# Mutations in a nanobody against a Burkholderiales hemerythrin domain-containing protein

Target, hemerythrin domain-containing protein: MKQQPAYEDAIDLLDADHKLVKKLFIDFGALVEDDAPPQFKQLVAAKICRELTIHAQVEEEIFYPAVREAIGDEALMDEAEAEHAQAKELIAKIEGMEADDEGFDDAVKSLGEMIDEHVHEEREQIFLKAKYADLDLRGMVPDLVARKKALQPGKPAPSRAKKTTRASAKKEHA

Starting nanobody: DVQLQASGGGSVQAGGSLRLSCVASQNLANFGYMGWYRQVPGSQRERVALIMDALTYYAGSVEGRFTISRDNAKNSIYLQMNNLKPEDSAVYYCRATGDGDYWGQGTQVTVSS

Modelled complex:
């Protein structure tokens, strides 16, 4: 069939992250239900924490500043960043635990519930408002992709990422 | 609508080998952990082997004799079973997780003494 582009716009890219993380929480739940060896639970929890950390950082550095400027809703954006801070605290707790520690499974489950609520609110409010704002969502994709790639483990620290949405965002509009 | 098709079972004498295959209807990258389980009629299902990325696990009764692996190009996972014993006789099921929990239809392994 037709080959599609990797991402249509910034929201599509960020939603792909949400889908990936949701899948990882499902994997974790299956491991718990199966009483899997702790090493498997540790691996999946580490992936969850890494993906969420990178996702939040890309949003805070590139997406949220652009949306905040475009929609002018400071309270909404402040709430989103506060939710990120809560998630980061729980991530830090999980990263300090071993998978066979008491409370490990519950901590990951709690993170999943927190993320489900955050993603739902983000889709219903921030993404919706961003779609109707004067914001080049398609033009943000290269910067988001480059930043996500730079944040992957085991890569050298890159030189500063290219400019955020304003300059590169005006390239190739539909 | 994920489907897993298990195959490769059969009859073999003790000490022999078999290789089970499980072909998925989707790219293996779409799944989380995968594994092989076995069941003798009237008994509970037993976890035999798991794989996720490079991480593997084996039940103590099969460690050193069985090897789980995968081939992403063929959308398949395998269970290489060496030095088979009569107590390995069972129906073997492959399993994969993803957006749900999926099981193959099973393949019979019969090891005669």
């Amino acid at each position: 069939m037709k080959q599609q582009p990797a991402y249509e716009d910034a929201i599509d890219l960020l939603d792909a992250d949400h889908k990936l993380v949701k899948k990882l929480f499902i994997d974790f739940g299956a491991l718990v239900e199966d009483d899997a060896p702790p090493q498997f639970k540790q691996l999946v929890a580490a992936k969850i924490c890494r993906e969420l950390t990178i996702h939040a950082q890309v949003e805070e550095e590139i997406f949220y500043p652009a949306v905040r400027e475009a929609i002018g809703d400071e309270a909404l954006m402040d709430e989103a960043e506060a939710e990120h801070a809560q998630a980061k605290e729980l991530i830090a707790k999980i990263e300090g635990m071993e998978a066979d520690d008491e409370g490990f499974d519950d901590a990951v489950k709690s993170l999943g519930e927190m993320i489900d609520e955050h993603v739902h609110e983000e889709r219903e409010q921030i993404f919706l408002k961003a779609k109707y704002a004067d914001l080049d969502l398609r033009g943000m994709v290269p910067d988001l992709v480059a930043r996500k790639k730079a944040l992957q483990p085991g890569k050298p620290a890159p030189s500063r990422a290219k400019k955020t949405t304003r300059a590169s965002a005006k390239k190739e509009h539909a | 609508d994920v489907q897993l098709q298990a195959s490769g079972g059969g009859s073999v004498q003790a000490g022999g080998s078999l290789r089970l295959s499980c072909v998925a209807s989707q790219n293996l990258a779409n799944f989380g952990y995968m594994g092989w389980y076995r069941q003798v009629p009237g008994s509970q299902r037993e976890r035999v082997a798991l794989i996720m990325d490079a991480l593997t696990y084996y039940a103590g009764s099969v460690e050193g004799r069985f090897t789980i692996s995968r081939d992403n190009a063929k959308n398949s996972i395998y269970l290489q079973m060496n030095n088979l014993k009569p107590e390995d006789s069972a129906v073997y099921y492959c399993r994969a997780t993803g957006d749900g929990d999926y099981w193959g239809q099973g393949t019979q392994v019969t090891v005669s003494s």

The site was a largely helical stretch of the target. Binder Y33, Y37, R47 and R95 converged on target D34, while CDR2 residues L50, M52, L55 and Y57 surrounded target F40. Binder D53 formed a salt bridge with target K47.

All structures and binding outcomes were predictions, unsupported by experimental measurement. Numbering is sequential along each chain and follows no antibody scheme. Each mutant was compared with the parent sequence, the best design up to that point.

## I51F, D53Y, T56M

Together, I51F, D53Y and T56M lowered predicted affinity. In CDR2, Y53 lay against target L43 and K47 but could not replace the aspartate's salt bridge, a plausible cause of the decline. Positions 51 and 56 only grazed target F40, before and after.

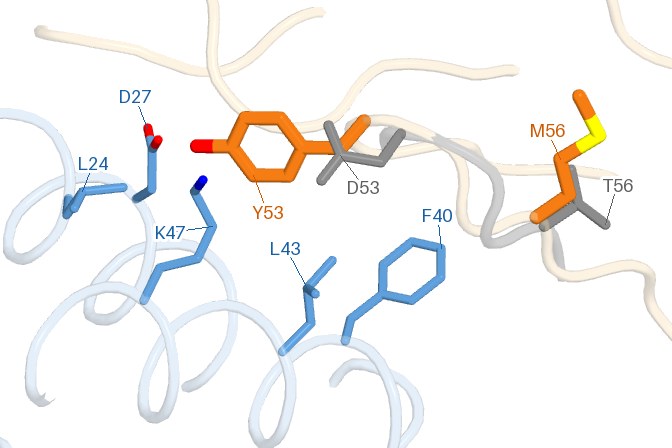
D53Y and T56M with target F40, L43 and K47; old side chains are gray, new ones orange and target residues blue. In every panel, a dashed line is a polar contact in that particular model; a bond that most other predictions lack is treated as absent in the text.

## Y33F

Against the parent sequence, Y33F was predicted to bind better, and it was carried forward. This CDR1 ring lost its hydrogen bond to target D34, kept its packing against A30 and L31, and reached D27. Because target D34 had other polar partners, the hydroxyl may have been dispensable beside this partly nonpolar surface.

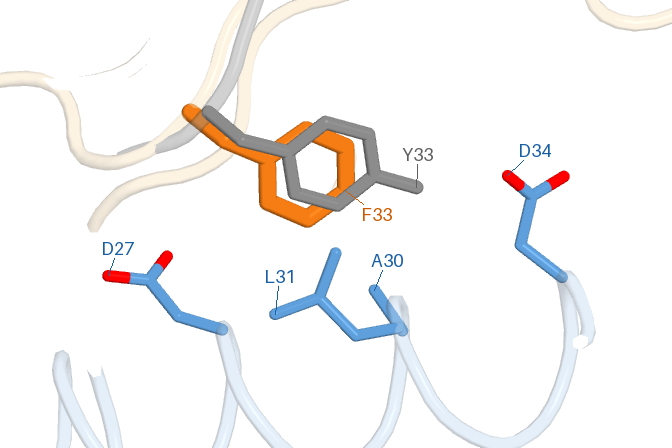
Y33F with target D27, A30, L31 and D34.

## Y57H, Y58I, T97Q

The combination of Y57H, Y58I and T97Q seemed to help modelled binding and joined the parent sequence. In CDR2, H57 rested on target P37 and F40 as tyrosine had, and position 58 still made no steady contact. In CDR3, Q97 lost threonine's hydrogen bond to target D27 but packed against both D27 and A30. These contacts did not clearly explain the gain.

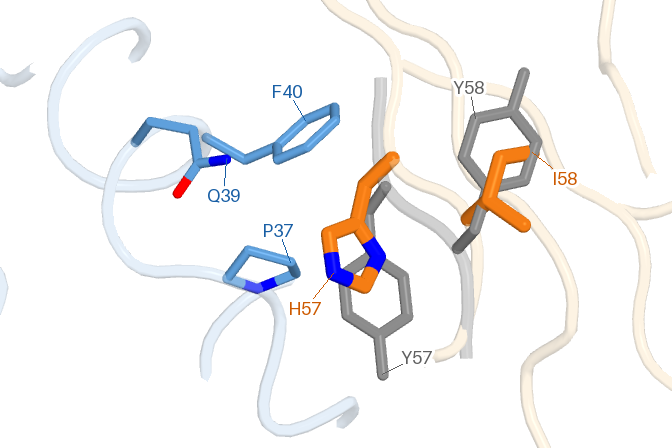
Y57H and Y58I with target P37, Q39 and F40, the old binder superimposed on the new pose.

## F31W, I51F, L55V, R95K

The mutant carrying F31W, I51F, L55V and R95K was predicted to be a much weaker binder than the parent sequence. Positions 31 and 51 stayed peripheral, V55 still met target Q39 and F40, and K95 kept the salt bridge to target D34. The contacts therefore left the large loss unexplained.

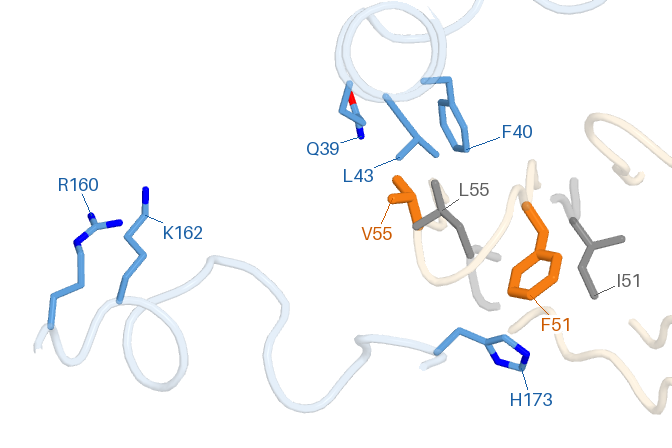
L55V and I51F with target Q39, F40 and L43.

## F31K, L50D, D53Y, L55I

With F31K, L50D, D53Y and L55I, the nanobody was expected to bind far less strongly, and it could not be placed reliably on the target. In the parent sequence, L50 and L55 covered target F40, and D53 paired with target K47. Putting a charge beside the aromatic ring while removing that pairing may have been costly.

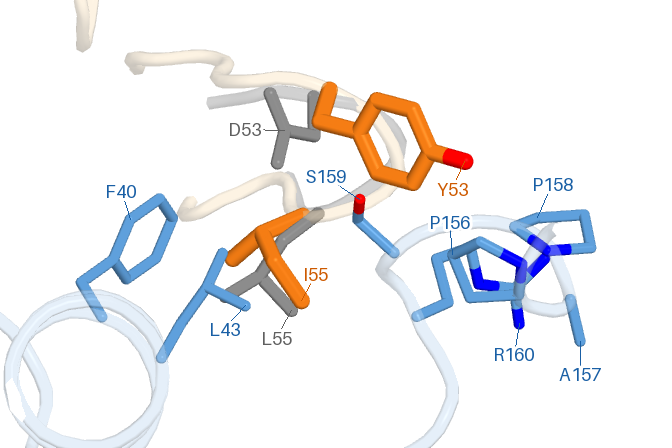
D53Y and L55I overlaid on the parent pose, with target F40 and L43.

## F33G, L50I, R95W, Q97E

The mutations F33G, L50I, R95W and Q97E sharply reduced computed affinity and left the binding orientation uncertain. Glycine removed the ring that had covered target A30 and L31, and tryptophan removed a charge partner of target D34. Glutamate at position 97 might also have repelled target D27.

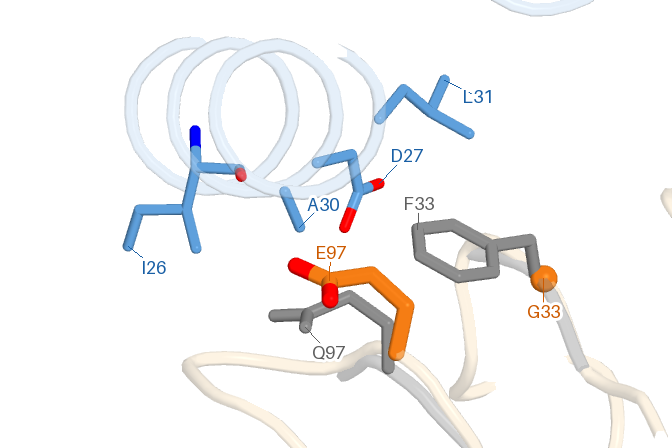
Q97E and F33G overlaid on the parent pose, with target I26, D27, A30 and L31.

## N30Y, F33S, R95W

Relative to the parent sequence, the N30Y, F33S and R95W mutant was predicted to be far worse. S33 lost the packing against target A30 and L31, and neither Y30 nor W95 held a steady contact. The binder shifted, and target D34 lost both its salt bridge to position 95 and its hydrogen bond to framework Y37. This suggested that F33, R95 or both helped set the pose.

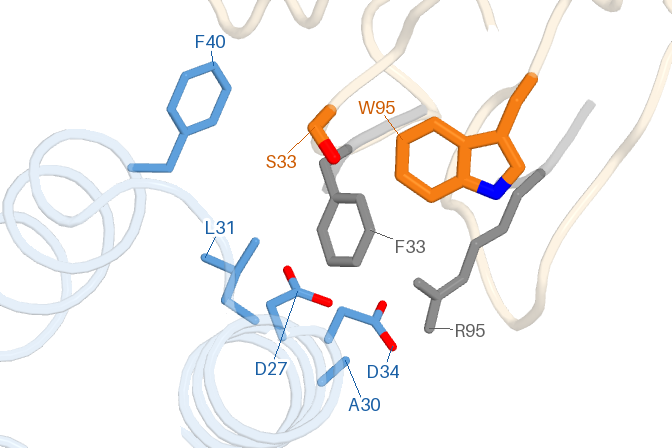
F33S and R95W with target A30, L31, D34 and F40.

## N30D

N30D alone seemed to matter little for predicted binding, and the parent sequence was retained. This CDR1 position went from brushing target K23 to forming a backbone hydrogen bond with it, an added contact that brought no evident benefit.

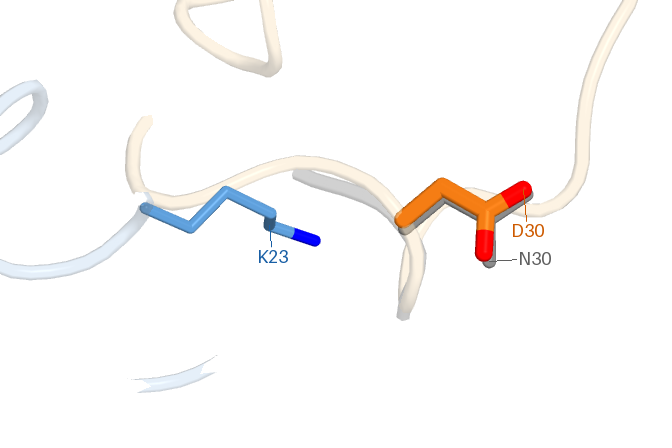
N30D with target K23.

## G32A, L55A, G98T

Built with G32A, L55A and G98T, this mutant was modelled as a far weaker binder. A32 gained packing against target D27, and position 98 remained marginal. A55, however, lost leucine's close fit to target Q39 and F40, and the salt bridge from binder D53 to target K47 disappeared. A loosened CDR2 was a plausible explanation.

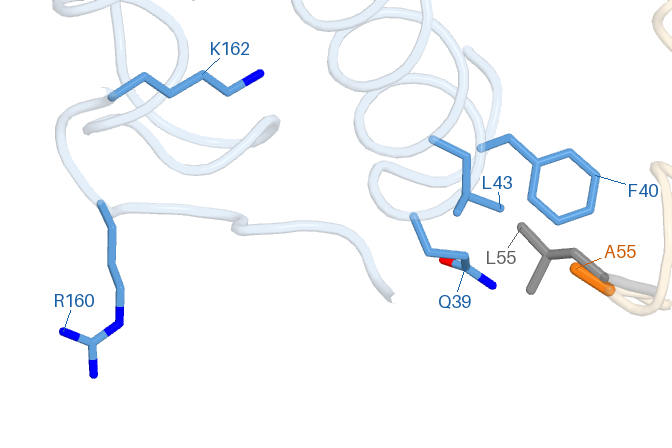
L55A with target Q39, F40 and L43.

## G32T, F33Y, H57Q

Given G32T, F33Y and H57Q, the binder was expected to hold the target much less tightly. T32 added hydrogen bonds to target K23 and D27, and Q57 still met target P37 and F40. The restored Y33 kept target L31 but lost A30, without regaining its bond to D34. The new polar bonds may not have repaid the cost of shedding water.

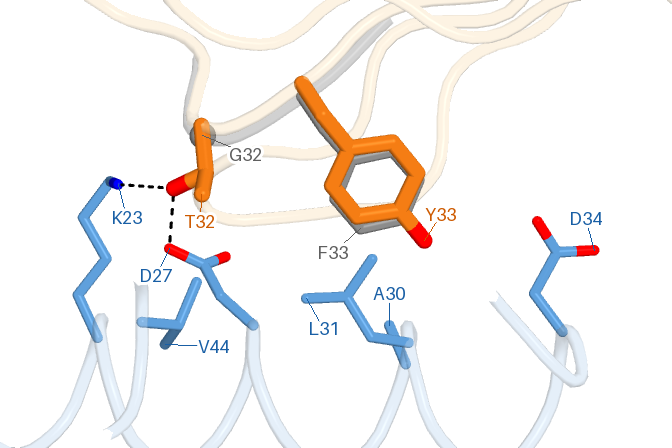
F33Y and G32T with target K23, D27, A30, L31 and D34.

## A54D, R95I, Q97K, G98Q

Introducing A54D, R95I, Q97K and G98Q greatly lowered predicted affinity. I95 lost the salt bridge to target D34, while K97 formed one in place of glutamine's packing against target D27 and A30. Positions 54 and 98 made little or no contact. A relocated positive charge apparently could not substitute for the original arrangement.

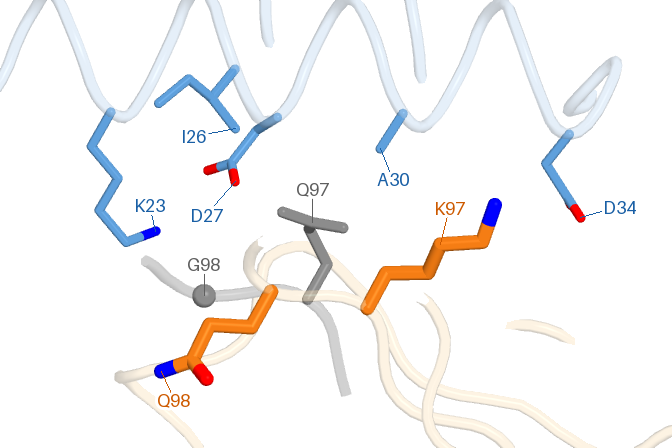
Q97K and G98Q with target I26, D27, A30 and D34.

## L50F, D53M, T56S, H57S

Compared with the parent sequence, L50F, D53M, T56S and H57S gave far worse computed binding. F50 reached beyond target F40 to L31 and A36, and position 56 stayed peripheral. M53 gave up the salt bridge to target K47 and S57 lost target P37, losses that may have outweighed the broader packing.

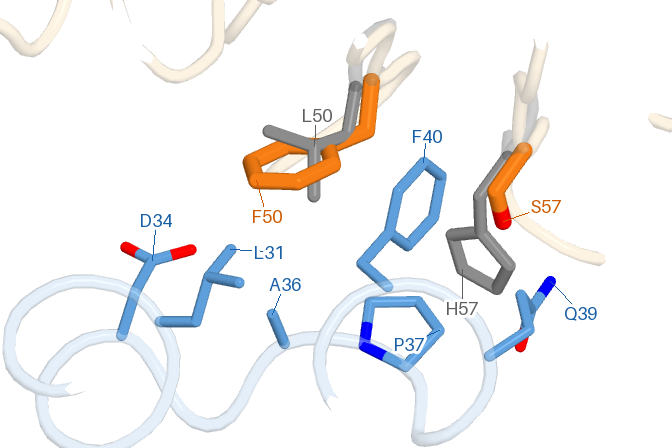
L50F and H57S with target L31, A36, P37 and F40.

## L50W, L55D, H57K

The set L50W, L55D and H57K appeared to hurt predicted binding severely, and no dependable complex emerged. All three original side chains had rested on target F40. A bulky ring and two charges probably suited that nonpolar patch poorly.

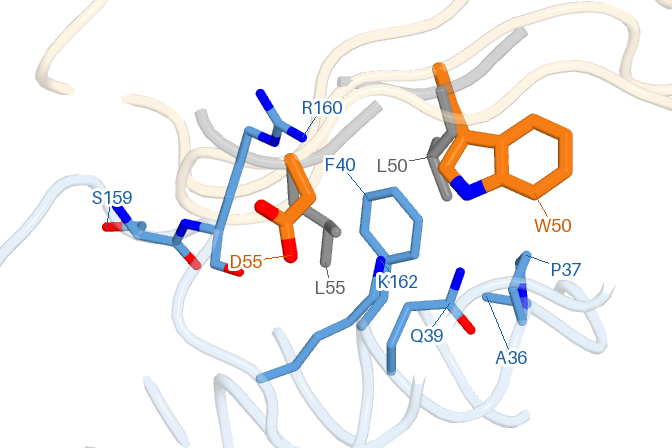
L50W and L55D overlaid on the parent pose, with target A36, P37, Q39 and F40.

## L50M, D53A, G98S

The L50M, D53A and G98S mutant was a weaker predicted binder than the parent sequence. M50 kept target F40 and added A36, while S98 only skimmed the target. A53 lost both the packing against target L43 and the salt bridge to K47, again pointing to the value of the aspartate.

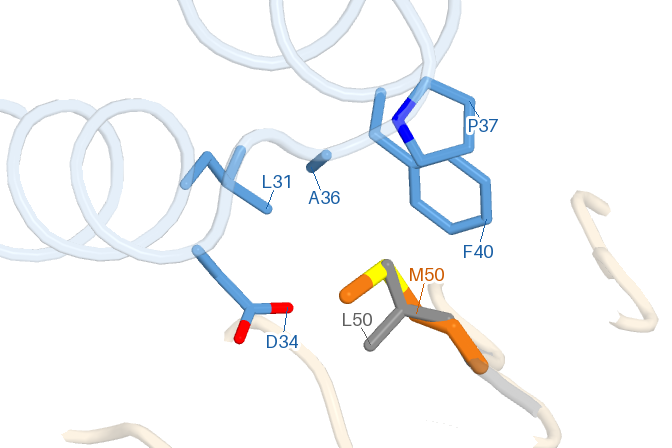
L50M with target L31, A36, P37 and F40.

## N30D, M52A, D99Y, D101A

With N30D, M52A, D99Y and D101A, the nanobody was expected to bind more strongly, and all four mutations were kept. In CDR3, Y99 packed against target K23 and I26, where aspartate had only grazed K23. A52 retained target F40 but gave up L43 and V44. D30 stayed peripheral, and position 101 still had no steady contact. The tyrosine packing offered a possible explanation, but only N30D had been tested alone, with little effect, so no single mutation could be credited.

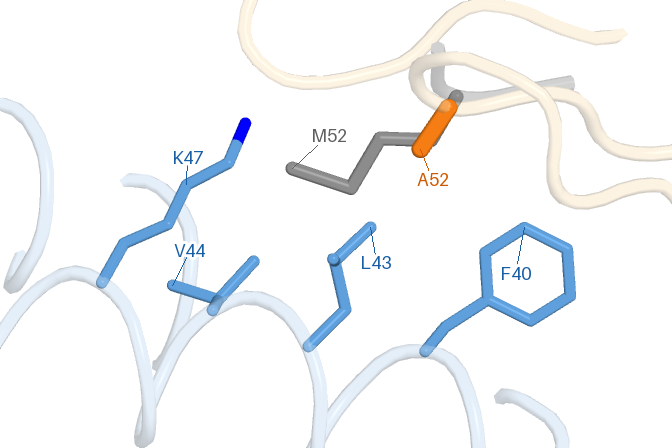
M52A with target F40, L43, V44 and K47.

## The resulting design and the target's preferences

The best design carried N30D, Y33F, M52A, Y57H, Y58I, T97Q, D99Y and D101A, and was predicted to bind far better than the starting nanobody, with a confidently modelled interface.

Final sequence: DVQLQASGGGSVQAGGSLRLSCVASQNLADFGFMGWYRQVPGSQRERVALIADALTHIAGSVEGRFTISRDNAKNSIYLQMNNLKPEDSAVYYCRAQGYGAYWGQGTQVTVSS

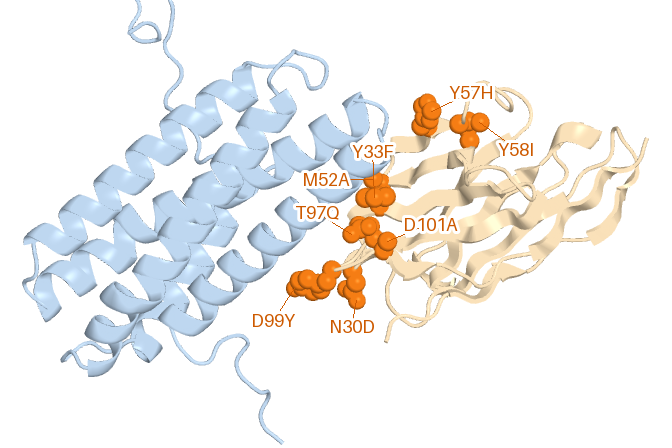
The whole final complex, with the target pale blue, the binder pale orange and side chains differing from the start as orange spheres.

The predictions favored a binder that surrounded target D34 with a hydrogen bond from Y37 and salt bridges from R47 and R95, and that paired an acidic D53 with target K47. Around target F40 they favored leucines at 50 and 55 and a ring such as histidine at 57, while tolerating alanine at 52. Along the target helix from K23 to L31, phenylalanine was preferred to tyrosine at 33, the only gain traced to one mutation, and Q97 and Y99 supplied further packing.

The predictions argued against replacing binder R95 or D53, placing charges at 50 or 55, or shrinking 33 or 55, although each warning came from combined mutations. Extra hydrogen bonds or broader packing did not reliably improve predicted binding.